How can a nanobody grip a surface where oily and charged side chains lie close together? It has to cover the hydrophobic patches without leaving nearby charges stranded. Here that surface belongs to a type II toxin-antitoxin system RelE/ParE family toxin from Roseospira navarrensis.

Target sequence: MRGRGRSRRSPVAESALRWASPALKALKAMPNPVRETVSFALVQARMGLTHLKAKPMKGLGPGVFEVALTHKGDAYRLIYTTRVEGVVFVAHCFVKKSTSGIKTPKHIIDAAEQRLKNF

Starting nanobody: QVQLVESGGGSVQAGGSLRLSCAASGSSVSLHLMGWYRQAPGKQRELVAAIVNKRYKIYADFVKGRFTISRDNAKNTVYLQMNSLKPEDTAVYYCKAELDSERWFNTKDYYWGQGTQVTVSS

In silico complex, binder last:
């Protein structure tokens, strides 16, 4: 049987991982080292842990986190939520150009907010 | 069509060491997340350690530096070196693996091994 290895679907199973389609597409286009770090951060989130570079995004409600990574001078961001028990939902994944300053651009926040309402 | 076979379990005295191995066989697939879980009598199965590629490792708090997870991607094998074993480490140890494909973004494609018994005597 594929699955959790117990007939009762083990209660210690990691959370399911769900994606906004544009976020998944964006991640697949990122450099391999960035994808590896993102995958690790998401594995931690699925296990109920929080990556060292993950910070709460309080403006988007509880249980929403942003992971900030740097690779070869470019800033990469991952926005996900754990607010629904048993699910980690990735709302956005993007590269942040230096012209945006340190803060996440408003159009990214708005897109993430909309996806967080409808998943 | 992946099978996971654990080995290396057995009985040791407290303070001893064991090395667990979990070999994946079957279809030619790339594995993303590999890990070890354990289940003691009357307890729920709990994470011991997990590894993503050869670099990113997660350990449960109770490990406290005593165990080391590693993997050999060429052999599709994950290892757990267990040192300074304690009686409370007595459990069946299970290997888990998830595929490295577009579906690794979906948690439905994972496999469990049959388990290997580890018994630590006082």
């Amino acid at each position: 049987m594929r699955g959790r290895g117990r007939s009762r679907r083990s209660p210690v199973a990691e959370s399911a991982l769900r994606w906004a389609s544009p976020a998944l597409k964006a991640l697949k286009a990122m450099p391999n080292p960035v994808r590896e770090t993102v995958s690790f951060a998401l594995v931690q989130a699925r296990m109920g842990l929080t990556h060292l570079k993950a910070k709460p995004m309080k403006g988007l409600g509880p249980g929403v986190f942003e992971v900030a990574l740097t690779h070869k001078g470019d800033a990469y961001r991952l926005i996900y939520t754990t607010r629904v028990e048993g699910v980690v939902f990735v709302a956005h994944c993007f590269v942040k150009k230096s012209t945006s300053g340190i803060k996440t651009p408003k159009h990214i926040i708005d897109a993430a907010e909309q996806r967080l309402k409808n998943f | 069509q992946v099978q996971l076979v654990e080995s290396g379990g057995g009985s040791v005295q407290a303070g001893g060491s064991l090395r667990l191995s979990c070999a994946a066989s079957g279809s030619s697939v790339s594995l993303h997340l590999m890990g070890w879980y354990r289940q003691a009598p009357g307890k729920q199965r709990e994470l011991v350690a997990a590894i993503v590629n050869k670099r990113y490792k997660i350990y449960a708090d109770f490990v406290k530096g005593r165990f080391t997870i590693s993997r050999d991607n060429a052999k599709n094998t994950v290892y757990l070196q267990m040192n300074s074993l304690k009686p409370e480490d007595t459990a069946v140890y299970y290997c888990k693996a998830e595929l490295d494909s577009e579906r690794w973004f979906n948690t439905k494609d994972y496999y469990w091994g049959q388990g290997t018994q580890v018994t630590v005597s006082s």

Nothing here is measured: both structures and outcomes come from a prediction model. Residues are numbered sequentially along each chain, not by an antibody scheme. Every replacement is in the nanobody's binding loops, CDR1 to CDR3, and each step is compared with the best design so far, called the reference.

## Step 1: Positions 56 and 108

Q: What happens with threonine in place of Tyr56 in CDR2 and glycine in place of Lys108 in CDR3?

A: The nanobody is less likely to bind, by the model, and the reference stays. Tyr56 rests against the target's Glu36 and Phe40 and hydrogen-bonds to its Thr37, while Lys108 has no steady partner. The variant cannot be placed reliably, so blaming the lost ring is only an inference.

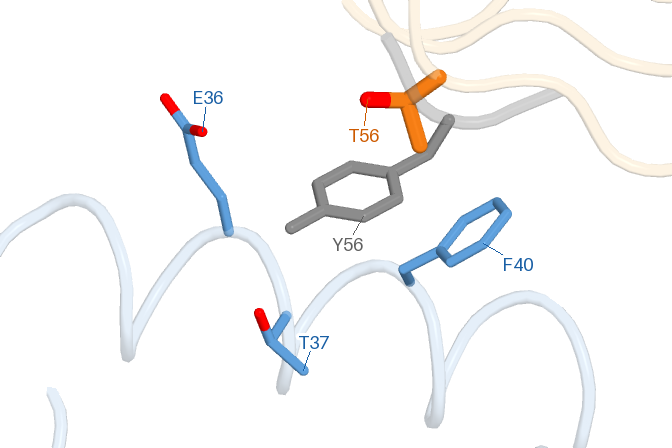
Threonine in place of Tyr56 near Glu36, Thr37 and Phe40, with the old side chain gray, the new one orange and target residues blue. Throughout, dashed lines are the polar contacts of just the one model drawn; the text goes by what most predictions agree on, which may be fewer bonds.

## Step 2: Position 55

Q: How does lysine in place of Arg55 in CDR2 fare?

A: The model rates binding more likely, and Lys55 enters the reference. The arginine makes no lasting contact, whereas lysine forms a salt bridge with the target's Glu36. Both are positive, so the gain probably comes from how the charge is positioned.

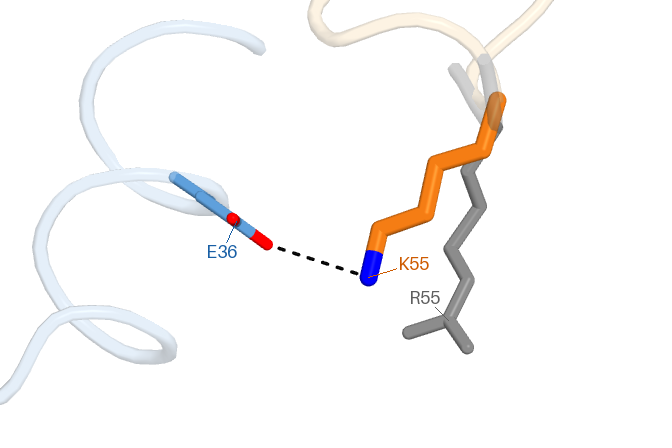
Lysine in place of Arg55, with the target's Glu36.

## Step 3: Position 108

Q: What follows from glutamate in place of Lys108 in CDR3?

A: The predicted chance of binding is about the same, so the reference is retained. Glu108 gains a salt bridge with the target's Arg8, and in a shifted pose the nanobody's Tyr110 reaches target Ser7. These extra contacts bring no clear benefit.

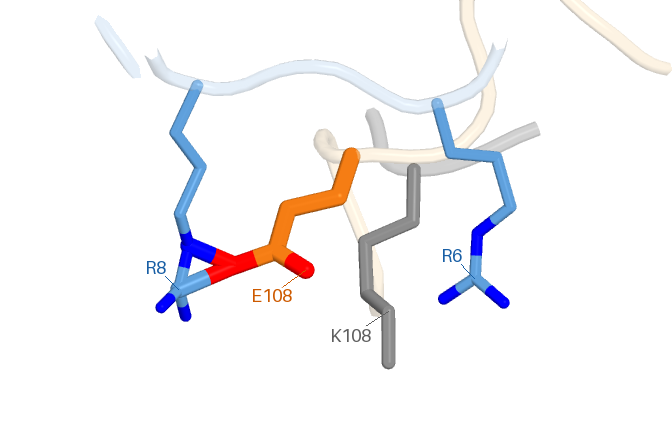
Glutamate in place of Lys108, with the target's Arg6 and Arg8.

## Step 4: Position 56

Q: What does proline in place of Tyr56 in CDR2 do?

A: It makes binding less likely, by the model, and is dropped. Proline still touches the target's Phe40 but not Glu36 or Thr37, and the nanobody's Lys55 loses its salt bridge. Its small ring may cover too little of this helix, or constrain the loop awkwardly.

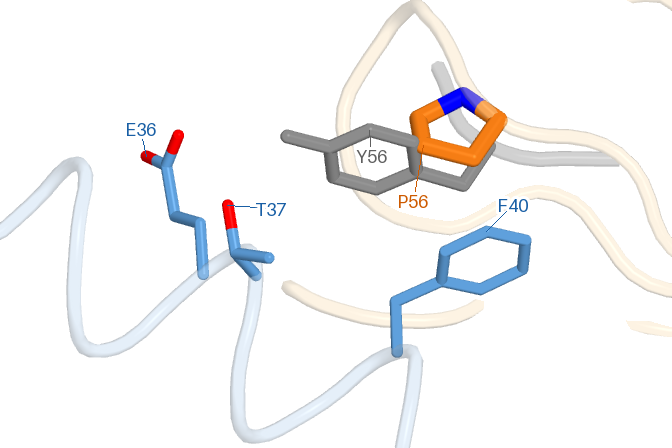
Proline in place of Tyr56, with the target's Glu36, Thr37 and Phe40.

## Step 5: Positions 57 and 98

Q: What about arginine in place of Lys57 in CDR2 and leucine in place of Glu98 in CDR3?

A: Modelled binding becomes less likely, and neither is kept. Position 57 has no stable contact either way. Glu98 lies near the target's like-charged Glu14 but pairs with its Arg46, which leucine only grazes. Losing that salt bridge may outweigh relieving the repulsion.

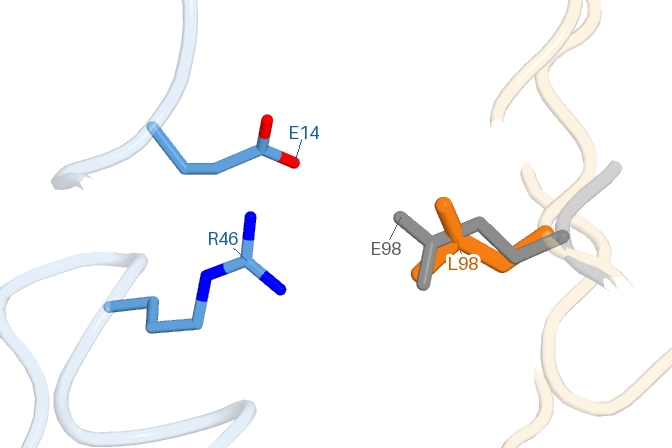
Leucine in place of Glu98, with the target's Glu14 and Arg46.

## Step 6: Positions 50 and 56

Q: How does CDR2 respond to aspartate in place of Ala50 and asparagine in place of Tyr56?

A: This design is less likely to bind, by the model, so the reference stands. Alanine just brushes the target's Met47; aspartate presses against it and brings negative charge near Glu14. Asn56 keeps only target Phe40, and the pose moves. Either replacement could be responsible.

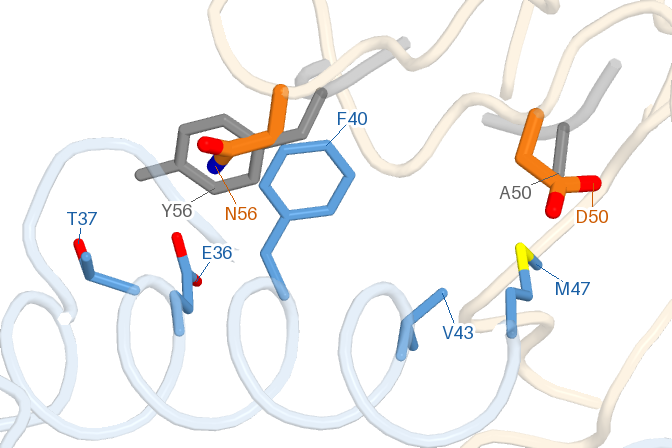
Asparagine in place of Tyr56 and aspartate in place of Ala50, with the target's Glu36, Phe40 and Met47.

## Step 7: Positions 56 and 105

Q: What comes of threonine in place of Tyr56 in CDR2 and tyrosine in place of Phe105 in CDR3?

A: The model finds binding less likely, and both are discarded. Tyr105 keeps the target's Trp19 and Leu24, adds a hydrogen bond through the backbone with Trp19, and trades Leu27 for Lys28. Thr56 holds only target Phe40, and as the pose shifts, the nanobody's Asn53 leaves Glu36. Weaker CDR2 packing is a plausible cause.

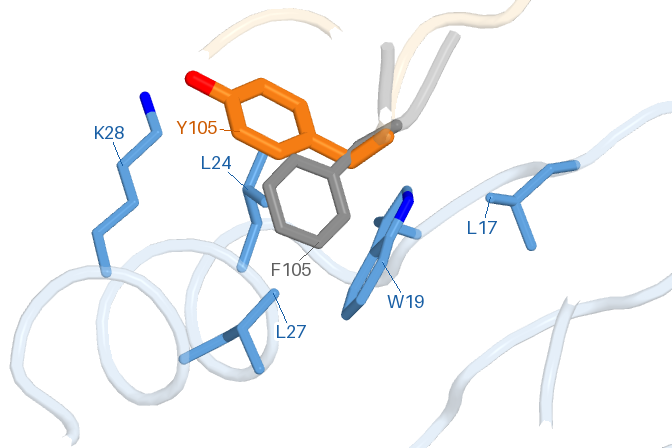
Tyrosine in place of Phe105, with the target's Trp19, Leu24, Leu27 and Lys28.

## Step 8: Positions 33 and 56

Q: What is the effect of arginine in place of Leu33 in CDR1 and alanine in place of Tyr56 in CDR2?

A: Binding is predicted to be less likely, leaving the reference unchanged. Arg33 keeps leucine's contact with the target's Val43, adds Met47 and pairs with Glu14, but also approaches the positive Arg46. Alanine retains only target Phe40. Repulsion, lost packing or both may explain the decline.

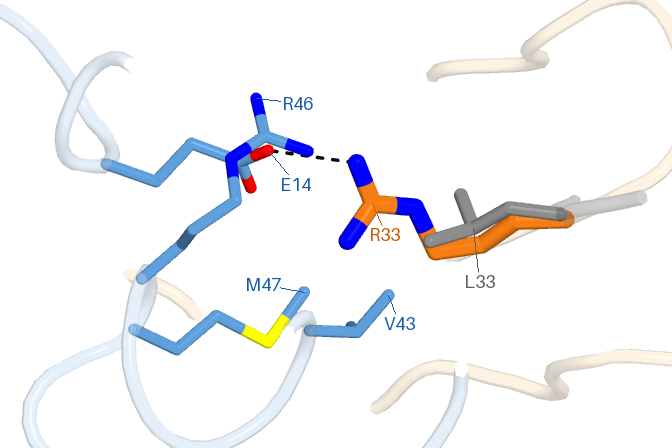
Arginine in place of Leu33, with the target's Glu14, Val43, Arg46 and Met47.

## Step 9: Positions 56 and 58

Q: How do leucine in place of Tyr56 and valine in place of Ile58 fare in CDR2?

A: They leave the nanobody less likely to bind, by the model, and are set aside. Leu56 meets only the target's Phe40, while position 58 keeps Met47 but exchanges Phe40 for Leu49. The pose shifts, and the nanobody's Asn53 loses its hydrogen bonds to target Glu36 and Ser39. Hydrophobicity alone seems insufficient here.

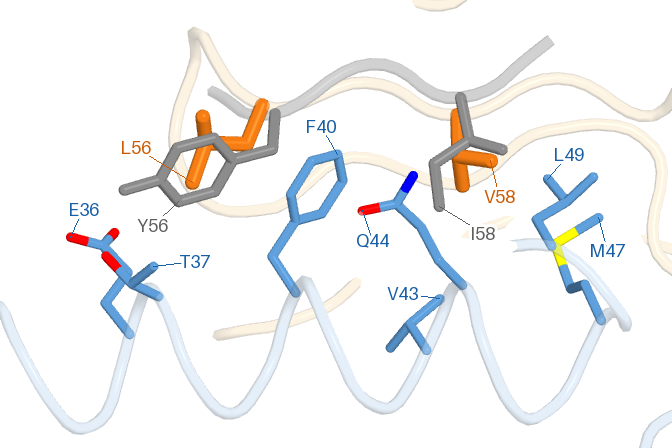
Valine in place of Ile58 and leucine in place of Tyr56, with the target's Phe40, Met47 and Leu49.

## Step 10: Position 102

Q: What happens with phenylalanine in place of Glu102 in CDR3?

A: By the model, binding is about as likely as before, and the reference remains. Glutamate touches the target's Lys28; the ring lies against Trp19, Leu27 and Arg35 instead. Meanwhile, the nanobody's Trp104 leaves target Ser39 and its Phe105 leaves Leu24, so gains and losses may cancel.

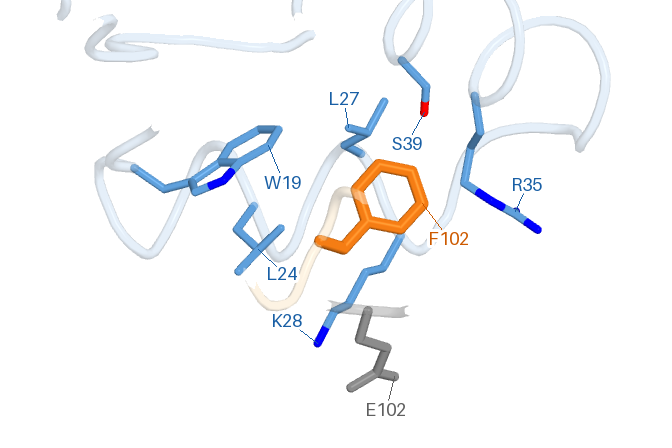
Phenylalanine in place of Glu102, with the target's Trp19, Leu27, Lys28 and Arg35.

## Step 11: Positions 58 and 107

Q: What follows from lysine in place of Ile58 in CDR2 and glutamate in place of Thr107 in CDR3?

A: The design is far less likely to bind, by the model, and is abandoned. In the reference, Ile58 covers the target's Phe40 and Met47, and Thr107 touches its Leu17 and Arg46. No dependable pose emerges for the variant. Charges beside oily side chains could be costly, though neither replacement is tested alone.

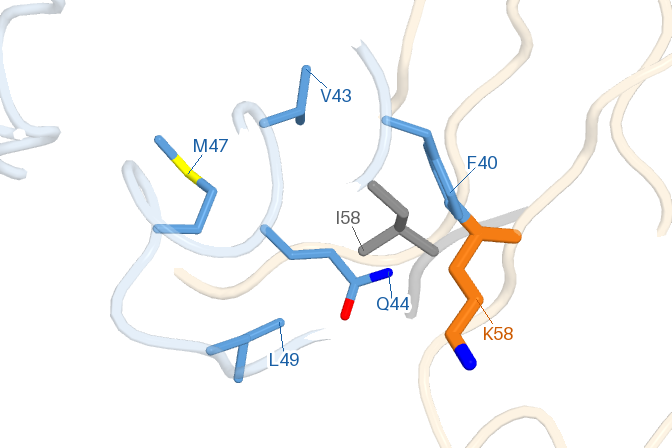
Lysine in place of Ile58, with the target's Phe40, Val43 and Met47.

## Step 12: Positions 58 and 98

Q: What about leucine in place of both Ile58 in CDR2 and Glu98 in CDR3?

A: The computed likelihood of binding falls, so the reference holds. Position 58 moves from the target's Phe40 and Met47 to Gln44 and Leu49, and Leu98 gives up the Arg46 salt bridge. The nanobody's Val52 also loses target Val43. Both side-chain shape and charge pairing may matter.

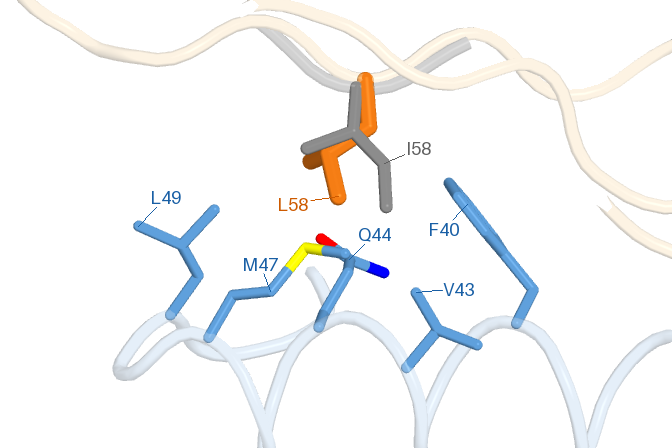
Leucine in place of Ile58, with the target's Phe40, Gln44, Met47 and Leu49.

## Step 13: Positions 31 and 56

Q: What comes of isoleucine in place of Leu31 in CDR1 and phenylalanine in place of Tyr56 in CDR2?

A: The model makes this design more likely to bind, and both replacements join the reference. Position 31 has no steady contact before or after. Phe56 keeps the target's Phe40 without Glu36 or the Thr37 hydrogen bond, and in a shifted pose the framework's Trp112 reaches target Pro11. The hydroxyl appears dispensable, but the contacts do not clearly explain the gain.

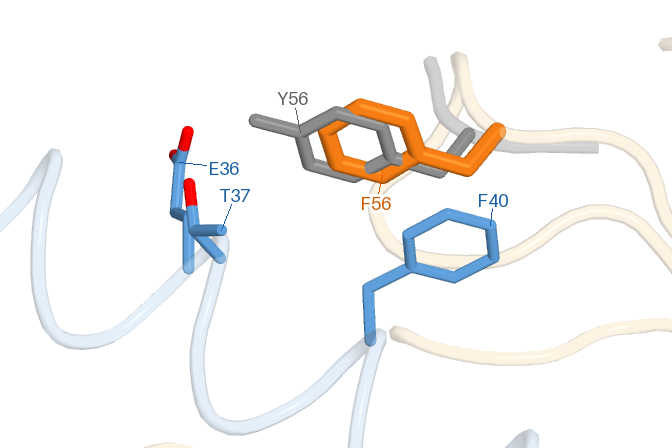
Phenylalanine in place of Tyr56, with the target's Glu36, Thr37 and Phe40.

## Step 14: Positions 32 and 105

Q: What is the effect of phenylalanine in place of His32 in CDR1 and glycine in place of Phe105 in CDR3?

A: Binding becomes more likely, by the model, and both are carried forward. Histidine only skims the target's Val43, whereas Phe32 settles against Val43 and Ser39. Gly105 gives up target Leu24 and Leu27 and just grazes Leu17. Better CDR1 packing or a more flexible CDR3 could be responsible.

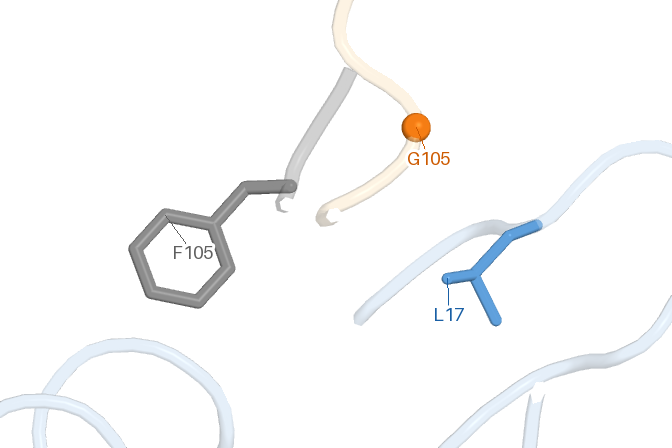
Glycine in place of Phe105 near the target's Leu17, with the old nanobody laid onto the new pose.

## Step 15: Positions 32 and 33

Q: How does CDR1 respond to isoleucine in place of Phe32 and glutamate in place of Leu33?

A: Predicted binding is far less likely, and the reference is kept. Both original residues lie against the target's Val43, with Phe32 also meeting Ser39, and the variant yields no trustworthy pose. Removing a ring and putting a charge beside valine may each disrupt this patch.

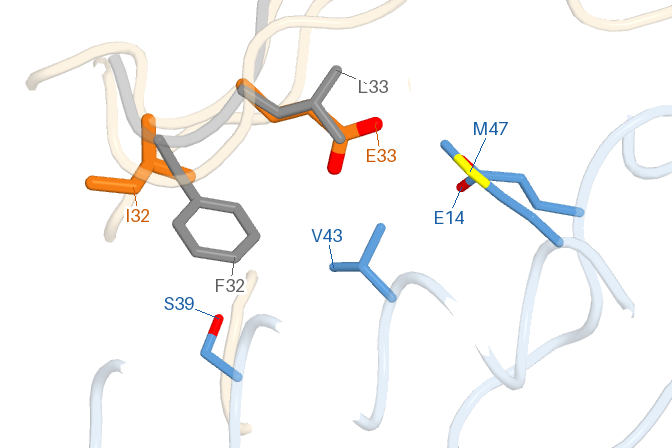
Glutamate in place of Leu33 and isoleucine in place of Phe32, with the target's Glu14, Ser39 and Val43.

## Step 16: Positions 56 and 106

Q: What happens with leucine in place of Phe56 in CDR2 and isoleucine in place of Asn106 in CDR3?

A: The nanobody is less likely to bind, by the model, and neither is adopted. Unlike the unpartnered asparagine, Ile106 reaches the target's Leu24, Leu27 and Lys28. Phe56 touches target Glu36 and Phe40 in this reference, and leucine swaps Glu36 for Gln44. The pose shifts, costing the nanobody's Asn53 its hydrogen bonds and its Ile58 the Phe40 contact, which again suggests that the ring helps seat CDR2.

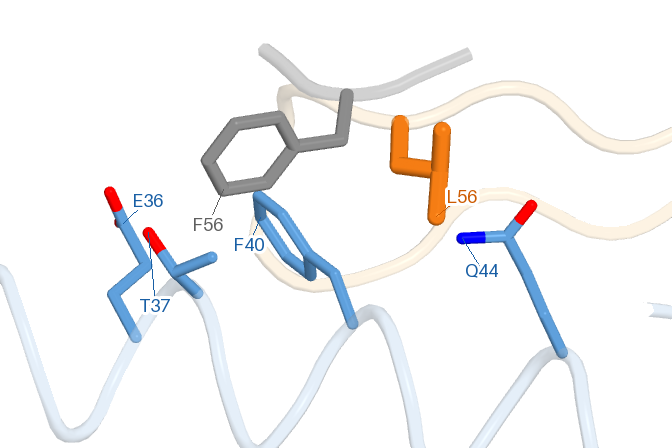
Leucine in place of Phe56, with the target's Glu36, Phe40 and Gln44.

## What the target wants

The best design comes from step 14 and carries Ile31, Phe32, Lys55, Phe56 and Gly105. By the model, it is far more likely to bind than the starting nanobody, and its interface is predicted with confidence.

Final nanobody: QVQLVESGGGSVQAGGSLRLSCAASGSSVSIFLMGWYRQAPGKQRELVAAIVNKKFKIYADFVKGRFTISRDNAKNTVYLQMNSLKPEDTAVYYCKAELDSERWGNTKDYYWGQGTQVTVSS

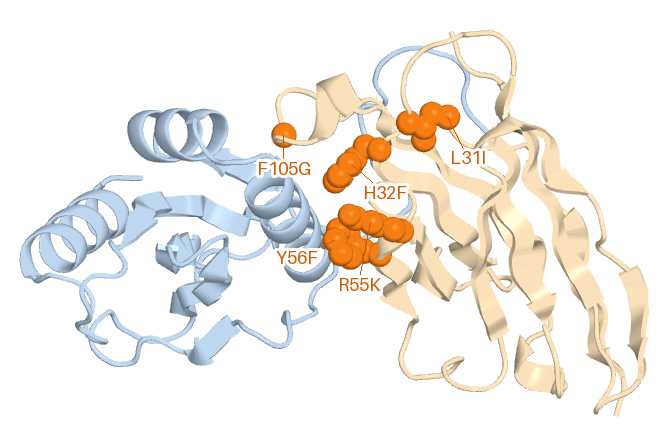
The final complex, with the target pale blue, the nanobody pale orange and side chains that differ from the start as orange spheres.

The predictions favor hydrophobic cover for the target's Phe40, Val43 and Met47, supplied by the nanobody's Phe32, Leu33, Leu47, Val52, Phe56 and Ile58. Position 56 appears to need an aromatic ring and position 58 to prefer isoleucine. Position 105 can do without a ring: in the final design, neighboring Trp104 covers target Trp19, Leu24 and Leu27. The framework's Tyr37, Arg45 and Trp112 hold the target loop from Pro11 to Glu14.

Among polar contacts, the predictions favor Lys55 against target Glu36, and the final design keeps Asn53 hydrogen-bonded to the same helix, Lys96 paired with target Glu14 and Glu98 with target Arg46. They argue against nonaromatic residues at 56, leucine at 98 and new charges at 33, 50 or 58, although most of that evidence comes from paired replacements.